Student: How does a binder grip a largely helical surface where greasy side chains sit among acids and bases? The target is a bacterial DUF1937 domain-containing protein: MEKGLYYLAMPYQGTEEEKKYRTELSLKAVTEFLRQGIHVFAPLNYVNKIAEELALPSLEKRRGIVLPYLLDFLRVSKGMVVISMDGWENSWGVQQELKFCHEMQIPIYNMKPEQIYDDLAKILSAPLDQKQLNELLE

The starting nanobody, numbered sequentially along its chain, is: QVQLVESGGGLVQPGGSLRLSCAASRSLDDIFTAGWYRQAPGKERESVASHFIGGYINYADSVKGRFTISRDNAKNTVYLQMNSLKPEDTAVYYCTTQDLDETKNSWGQGTQVTVSS

Computed backbone of the complex, before any changes:
């Protein structure tokens, strides 16, 4: 496995309870990747407080500033790992990240939340193929 | 709802140039991506060029070095400059955008480009 950084994507928006769960799940995932010697950048654990501090008046304005920043991280990543919890296919953020990766030829890996403690290097050996990507991007 | 109006298509000789324009009804500062797709008779619609928020651009291999996507935010217009045109570039060209608050693309009606002697 070549040295480098992965980008960890997952749905965020929801109830306050869902947001809390997803932030904690993201932290657990980053921690387990690190235990297995794999480096990931996780937007949920990095940008949430930055977005709050920006205090922008609309979701669209917040996206317009935060998303280019996230794409800079994604562009330098050797791959994106998506945690595919229920409803992830319809997450706006995940959909934009999928489109960007597909167009920019950045490998995409999928894992379910229960796989966080699996052999993560094995998950990263099997990127999504073109058929799987087409189904996700409609 | 974004409305997109393409213009600039037409008949051109091989080796010629055309500039396609796409006027958007909404500010381009509020979009995730803008791009051009094309569809030749009997073929599937294919991506030609994409311009992402943050300035990232991608081109189809078949048009790299010949086509250039650009935008003029003051005019809310996306352009496709097409140089060194070949008969295989003959297609209907569609402008597309995706807003920052949408998951689906908006599409223009298309403009015909025909490259023929």
């Amino acid at each position: 496995m070549e040295k480098g950084l992965y980008y960890l994507a997952m749905p965020y928006q929801g109830t306050e309870e869902e947001k809390k769960y997803r932030t904690e799940l993201s932290l657990k995932a980053v921690t387990e990747f690190l235990r297995q010697g794999i480096h990931v950048f996780a937007p949920l654990n990095y940008v949430n407080k930055i977005a709050e501090e920006l205090a922008l008046p609309s979701l669209e304005k917040r996206r317009g500033i935060v998303l280019p920043y996230l794409l800079d991280f994604l562009r330098v990543s050797k791959g994106m790992v998506v945690i595919s919890m229920d409803g992830w296919e319809n997450s706006w953020g995940v959909q934009q990240e999928l489109k960007f990766c597909h167009e920019m030829q950045i490998p995409i890996y999928n894992m379910k939340p229960e796989q966080i403690y699996d052999d993560l290097a094995k998950i990263l050996s099997a990127p999504l193929d073109q058929k799987q990507l087409n189904e996700l991007l409609e | 709802q974004v409305q997109l109006v393409e213009s600039g298509g037409g008949l051109v000789q091989p080796g010629g140039s055309l500039r396609l324009s796409c006027a958007a009804s909404r500010s381009l500062d509020d979009i995730f991506t803008a791009g051009w797709y094309r569809q030749a008779p009997g073929k599937e619609r294919e991506s030609v060029a994409s311009h992402f928020i943050g300035g990232y651009i991608n081109y189809a291999d078949s048009v790299k070095g010949r086509f250039t996507i650009s935008r003029d935010n003051a005019k809310n217009t996306v352009y496709l400059q097409m140089n060194s045109l070949k008969p295989e570039d003959t297609a209907v060209y569609y402008c597309t955008t995706q807003d920052l608050d949408e998951t689906k693309n908006s599409w223009g009606q298309g403009t015909q480009v025909t490259v023929s002697s």

Tutor: It has to cover the nonpolar patches while giving nearby charges suitable partners. All structures and outcomes here are computed, with no experimental measurement behind them.

Student: Take Asp30→Ser in the binder's CDR1. The aspartate lies against the target's Glu60, acid beside acid.

Tutor: The prediction is essentially level, so the starting design remains the current lead. Serine hydrogen-bonds to Glu60, but the repulsion it relieves may have cost little.

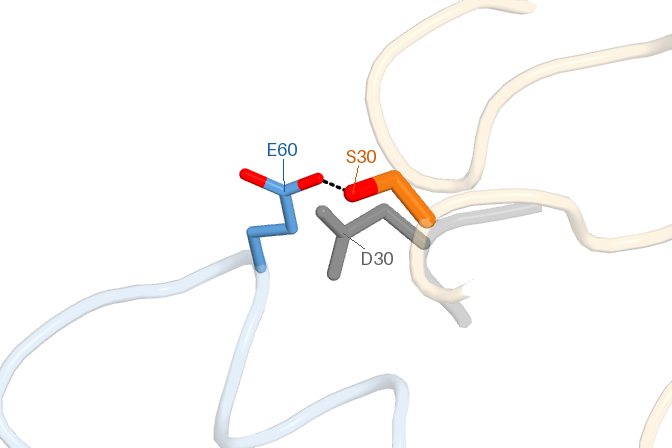
Asp30→Ser beside Glu60, with the old side chain gray, the new one orange and target residues blue. These views use one predicted model apiece and draw its polar contacts as dashes; the description keeps to bonds found in a majority of the models.

Student: What about Gln98→Arg/Glu102→Ser in CDR3? Gln98 hydrogen-bonds to the target's Gln96 and Lys99, and Glu102's backbone to its Trp92.

Tutor: This candidate comes out ahead in the prediction and becomes the current lead. Arginine keeps the Gln96 bond, reaches the target's Gln95 backbone and lies along Lys99. The backbones of binder Ser102 and Leu100 bond to Gln96, and framework Tyr37 to the target's Lys99 and Glu103. The loop probably seats better, though neither swap can be credited alone.

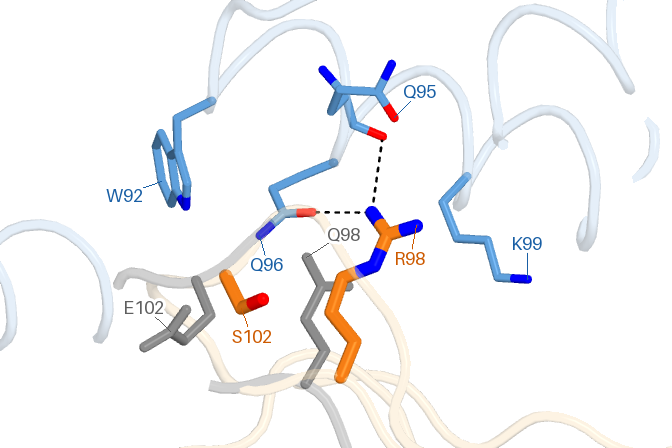
Gln98→Arg/Glu102→Ser with target Trp92, Gln95, Gln96 and Lys99.

Student: And Ile57→Pro in CDR2, where isoleucine only grazes the target's Met104?

Tutor: It falls far behind, with no reliable binding arrangement predicted. So slight a contact cannot explain that. Proline restricts the backbone and lacks an amide hydrogen, so it may displace its binder neighbors, Tyr56 and Asn58.

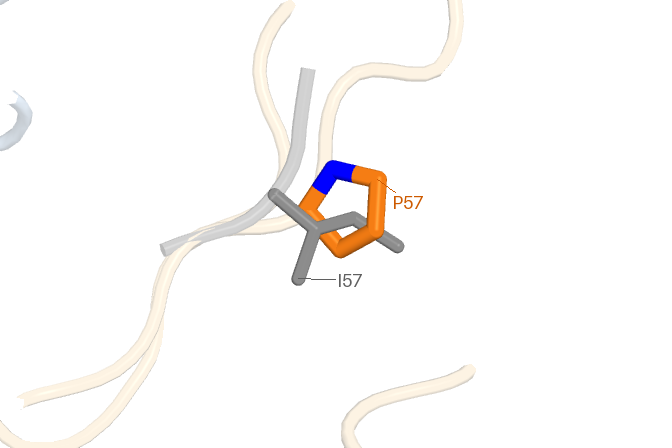
Ile57→Pro, with no target residue near enough to draw.

Student: Binder Phe52, also in CDR2, rests on the target's Lys99, Phe100 and Glu103. What does Phe52→Leu do?

Tutor: The prediction puts it far behind, without a convincing placement on the target. Leucine is still greasy, but presumably cannot replace a broad ring against Phe100 and the carbon stems of those charged residues.

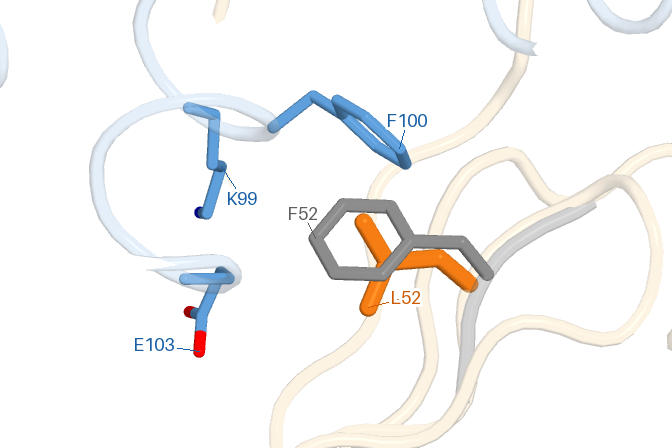
Phe52→Leu with target Lys99, Phe100 and Glu103.

Student: How about Ser102→Phe? That serine's backbone bonds to the target's Gln96.

Tutor: It comes out behind by a wide margin. The backbone bond switches to the target's Trp92. Binder Arg98 loses its bond to Gln95, Leu100 its bond to Gln96, and Asp101 its salt bridge with Arg63. Other contacts form, but the bulky ring seems to shift CDR3 unfavorably.

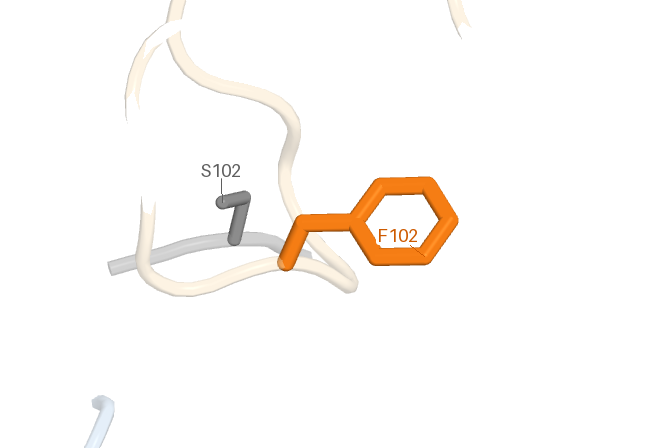
Ser102→Phe, with no target residue within drawing range.

Student: Consider Phe32→Leu/Tyr56→Phe. In CDR1, Phe32 touches the target's Leu67, Gln96 and Lys99. Tyr56 lies against its Leu71, Arg75 and Phe100 and hydrogen-bonds to Asp72.

Tutor: That pair lands far behind, and the modelled complex is too uncertain to read. One swap removes a ring and the other the hydroxyl that meets Asp72; either loss, or both, could be responsible.

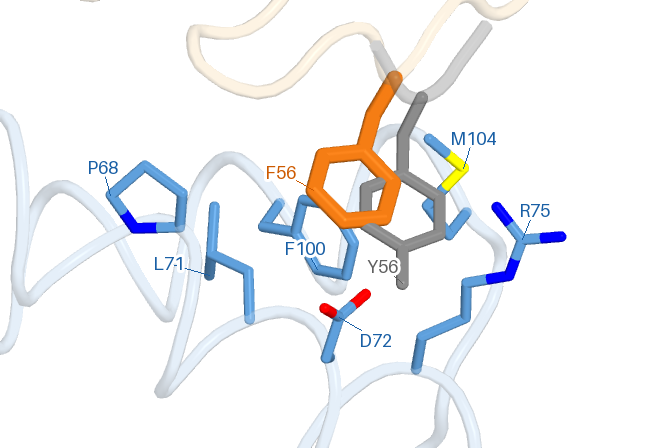
Tyr56→Phe with target Pro68, Leu71, Asp72, Arg75, Phe100 and Met104.

Student: What of Tyr56→Asn/Asn58→Leu? Tyr56 has those same contacts, while Asn58 bonds to the target's Glu103 backbone and touches Glu103 and Met104.

Tutor: This candidate trails badly in the prediction and finds no dependable fit. Asparagine probably cannot cover the tyrosine's patch, and leucine's side chain cannot hydrogen-bond, but their effects are not separable.

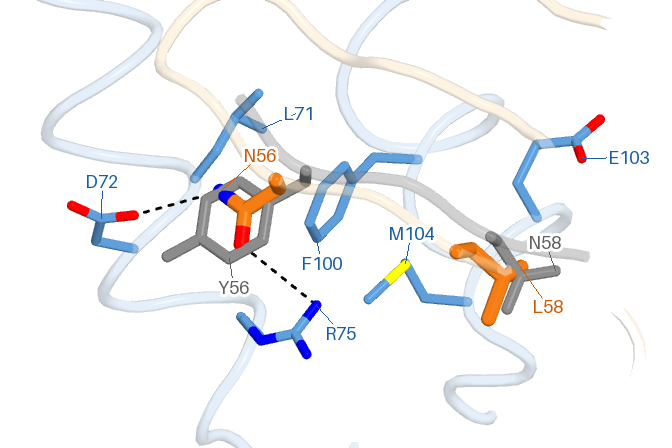
Tyr56→Asn/Asn58→Leu with target Leu71, Asp72, Arg75, Phe100, Glu103 and Met104.

Student: In CDR3, Thr103 sits against the target's Trp92 and Gln95. How does Thr103→Leu fare?

Tutor: It comes out behind. Leucine touches the same residues, but binder Arg98 loses its Gln95 and Lys99 contacts, and Tyr37 its bond to Lys99. The larger side chain may nudge the loop, costing more than the packing gained elsewhere.

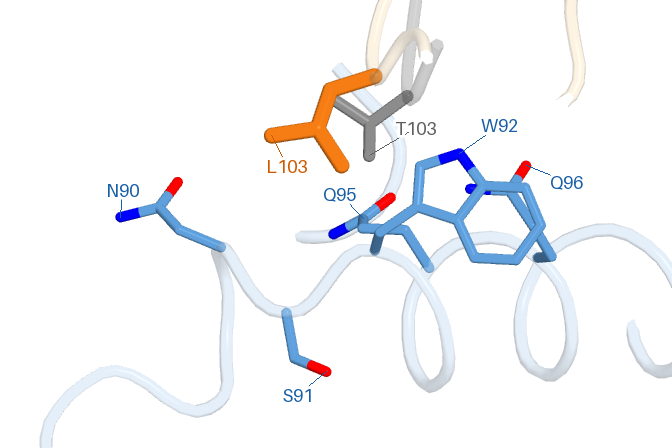
Thr103→Leu with target Asn90, Ser91, Trp92, Gln95 and Gln96.

Student: And Ser50→Tyr? This CDR2 serine touches and hydrogen-bonds to the target's Glu103.

Tutor: The prediction places it behind the current lead. Tyrosine still touches Glu103 but makes no hydrogen bond, perhaps because its hydroxyl overshoots where a short side chain fits.

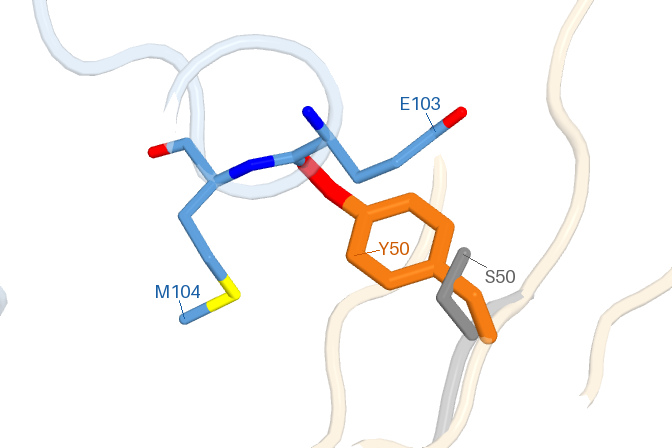
Ser50→Tyr with target Glu103 and Met104.

Student: What happens with Asn105→Asp in CDR3? The asparagine just brushes the target's Lys99.

Tutor: It comes out ahead in the prediction and takes over as the current lead. Aspartate forms a salt bridge with Lys99, and binder Thr33 now also rests on that lysine. The shape hardly changes, so the complementary charge is the likely cause.

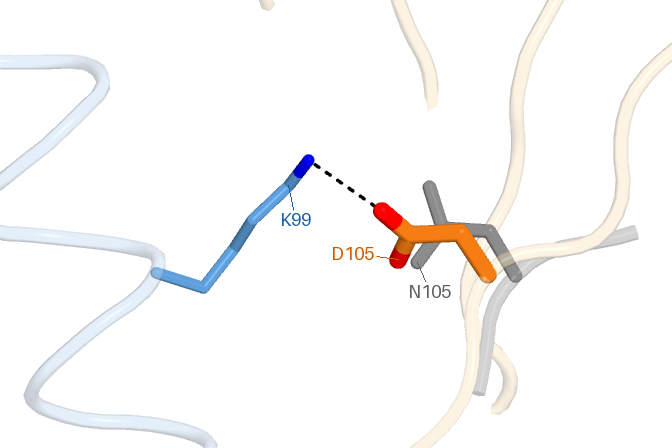
Asn105→Asp with target Lys99.

Student: How about Ser50→Tyr/Arg98→Tyr? Ser50 now simply touches the target's Glu103. Arg98 bonds to its Gln95 backbone and Gln96, and lies along Lys99 despite their shared charge.

Tutor: The pair ends up far behind, with no trustworthy complex predicted. Tyr50 was already unfavorable alone in the previous lead. Losing arginine's flexible reach and hydrogen bonds plausibly adds to the damage.

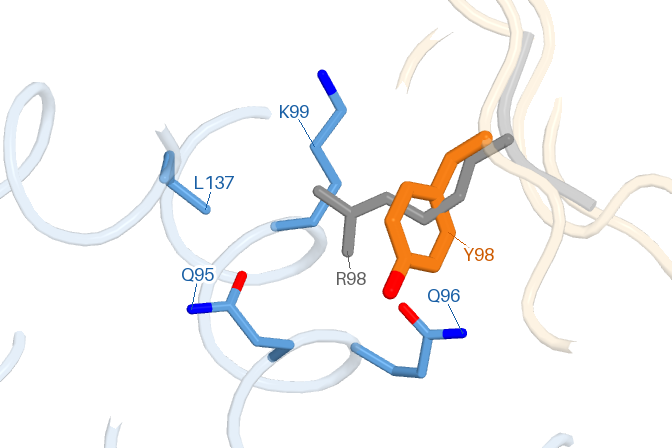
Arg98→Tyr, laid onto the earlier design's pose, with target Gln95, Gln96, Lys99 and Leu137.

Student: Take Gly54→Pro/Asn58→Val in CDR2. Gly54 skims the target's Pro68, and Asn58 bonds to its Glu103 backbone.

Tutor: The prediction has this one far behind. Proline packs against Pro68, and valine touches Glu103 and Met104 without the hydrogen bond. That missing bond, strain from replacing a flexible glycine, or both could explain it.

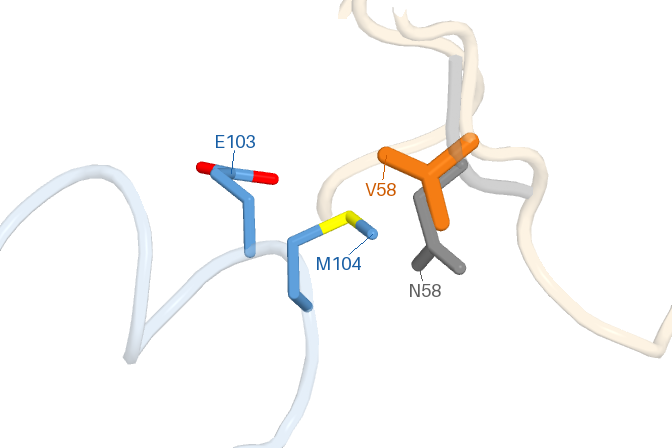
Asn58→Val with target Glu103 and Met104.

Student: And Asp30→Lys/Asn58→His? Asp30 still sits near the target's Glu60, and Asn58 has its bond to the Glu103 backbone.

Tutor: It comes out about even, and the current lead stays. Lysine forms a salt bridge with Glu60, while histidine keeps the backbone bond and also touches the target's Gln105. The swaps could offset each other, but serine at binder position 30 also changed little, suggesting that charge matters little there.

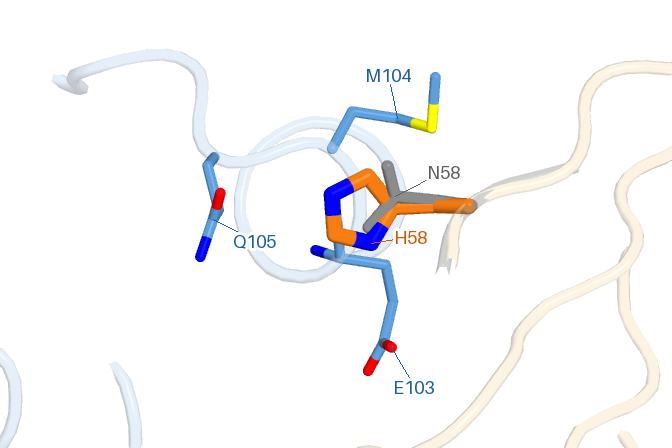
Asn58→His with target Glu103, Met104 and Gln105.

Student: What about Leu100→Asn/Lys104→Asn in CDR3? Leu100 leans on the target's Arg63, with backbone bonds to Trp92 and Gln96. Lys104 bonds to the target's Glu138 backbone.

Tutor: This candidate slips behind in the prediction. Binder Asn100 keeps the backbone bonds but loses the Arg63 packing, and Asn104 has no lasting contact. Either shortfall could account for the result.

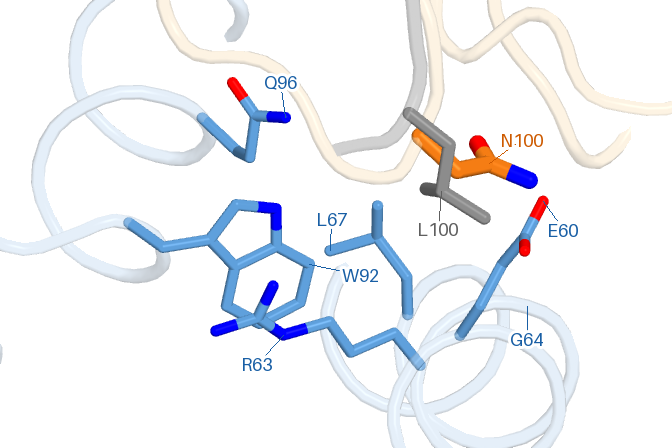
Leu100→Asn with target Glu60, Arg63, Gly64, Leu67, Trp92 and Gln96.

Student: And Phe52→Pro, at the binder ring that covers the target's Lys99, Phe100 and Glu103?

Tutor: It comes out far behind, with no credible docking predicted. Proline may distort the backbone, but leucine fared very poorly too, which points to the missing ring.

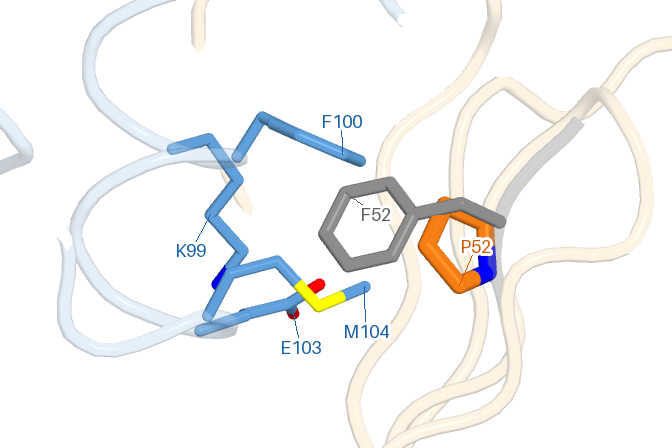
Phe52→Pro with target Lys99, Phe100, Glu103 and Met104.

Student: Which design is best overall?

Tutor: The one carrying Gln98→Arg/Glu102→Ser/Asn105→Asp, which comes out far ahead of the start, with a confidently predicted interface: QVQLVESGGGLVQPGGSLRLSCAASRSLDDIFTAGWYRQAPGKERESVASHFIGGYINYADSVKGRFTISRDNAKNTVYLQMNSLKPEDTAVYYCTTRDLDSTKDSWGQGTQVTVSS

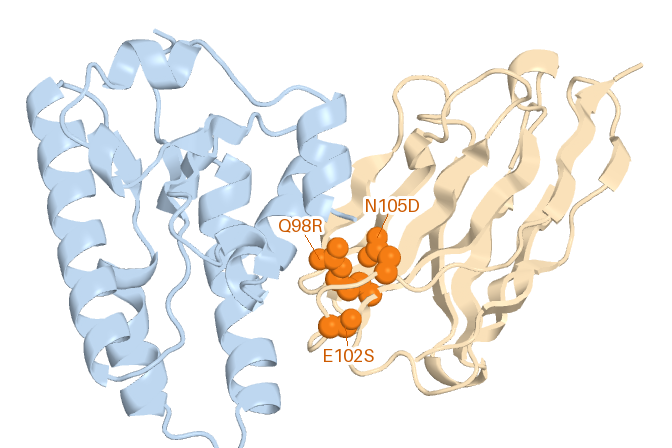
The final complex, with the target pale blue, the binder pale orange and the side chains that differ from the start as orange spheres.

Student: So what does this target want from a binder?

Tutor: The predictions favor an aromatic ring at binder position 52, over the target's Lys99, Phe100 and Glu103, and an acid at binder position 105 to pair with Lys99. They favor Arg98 together with Ser102 in a CDR3 that hydrogen-bonds to the target's Gln95 and Gln96.

With less certainty, since these swaps came in pairs, they favor keeping binder Phe32 against Leu67, Tyr56 against Leu71 and Asp72, a hydrogen-bond donor at 58 for the Glu103 backbone, and Leu100 and Lys104. They disfavor bulky replacements at binder positions 50, 102 and 103, and proline at 52, 57 and possibly 54. Changing binder position 30 to suit the target's Glu60 brings no clear predicted gain.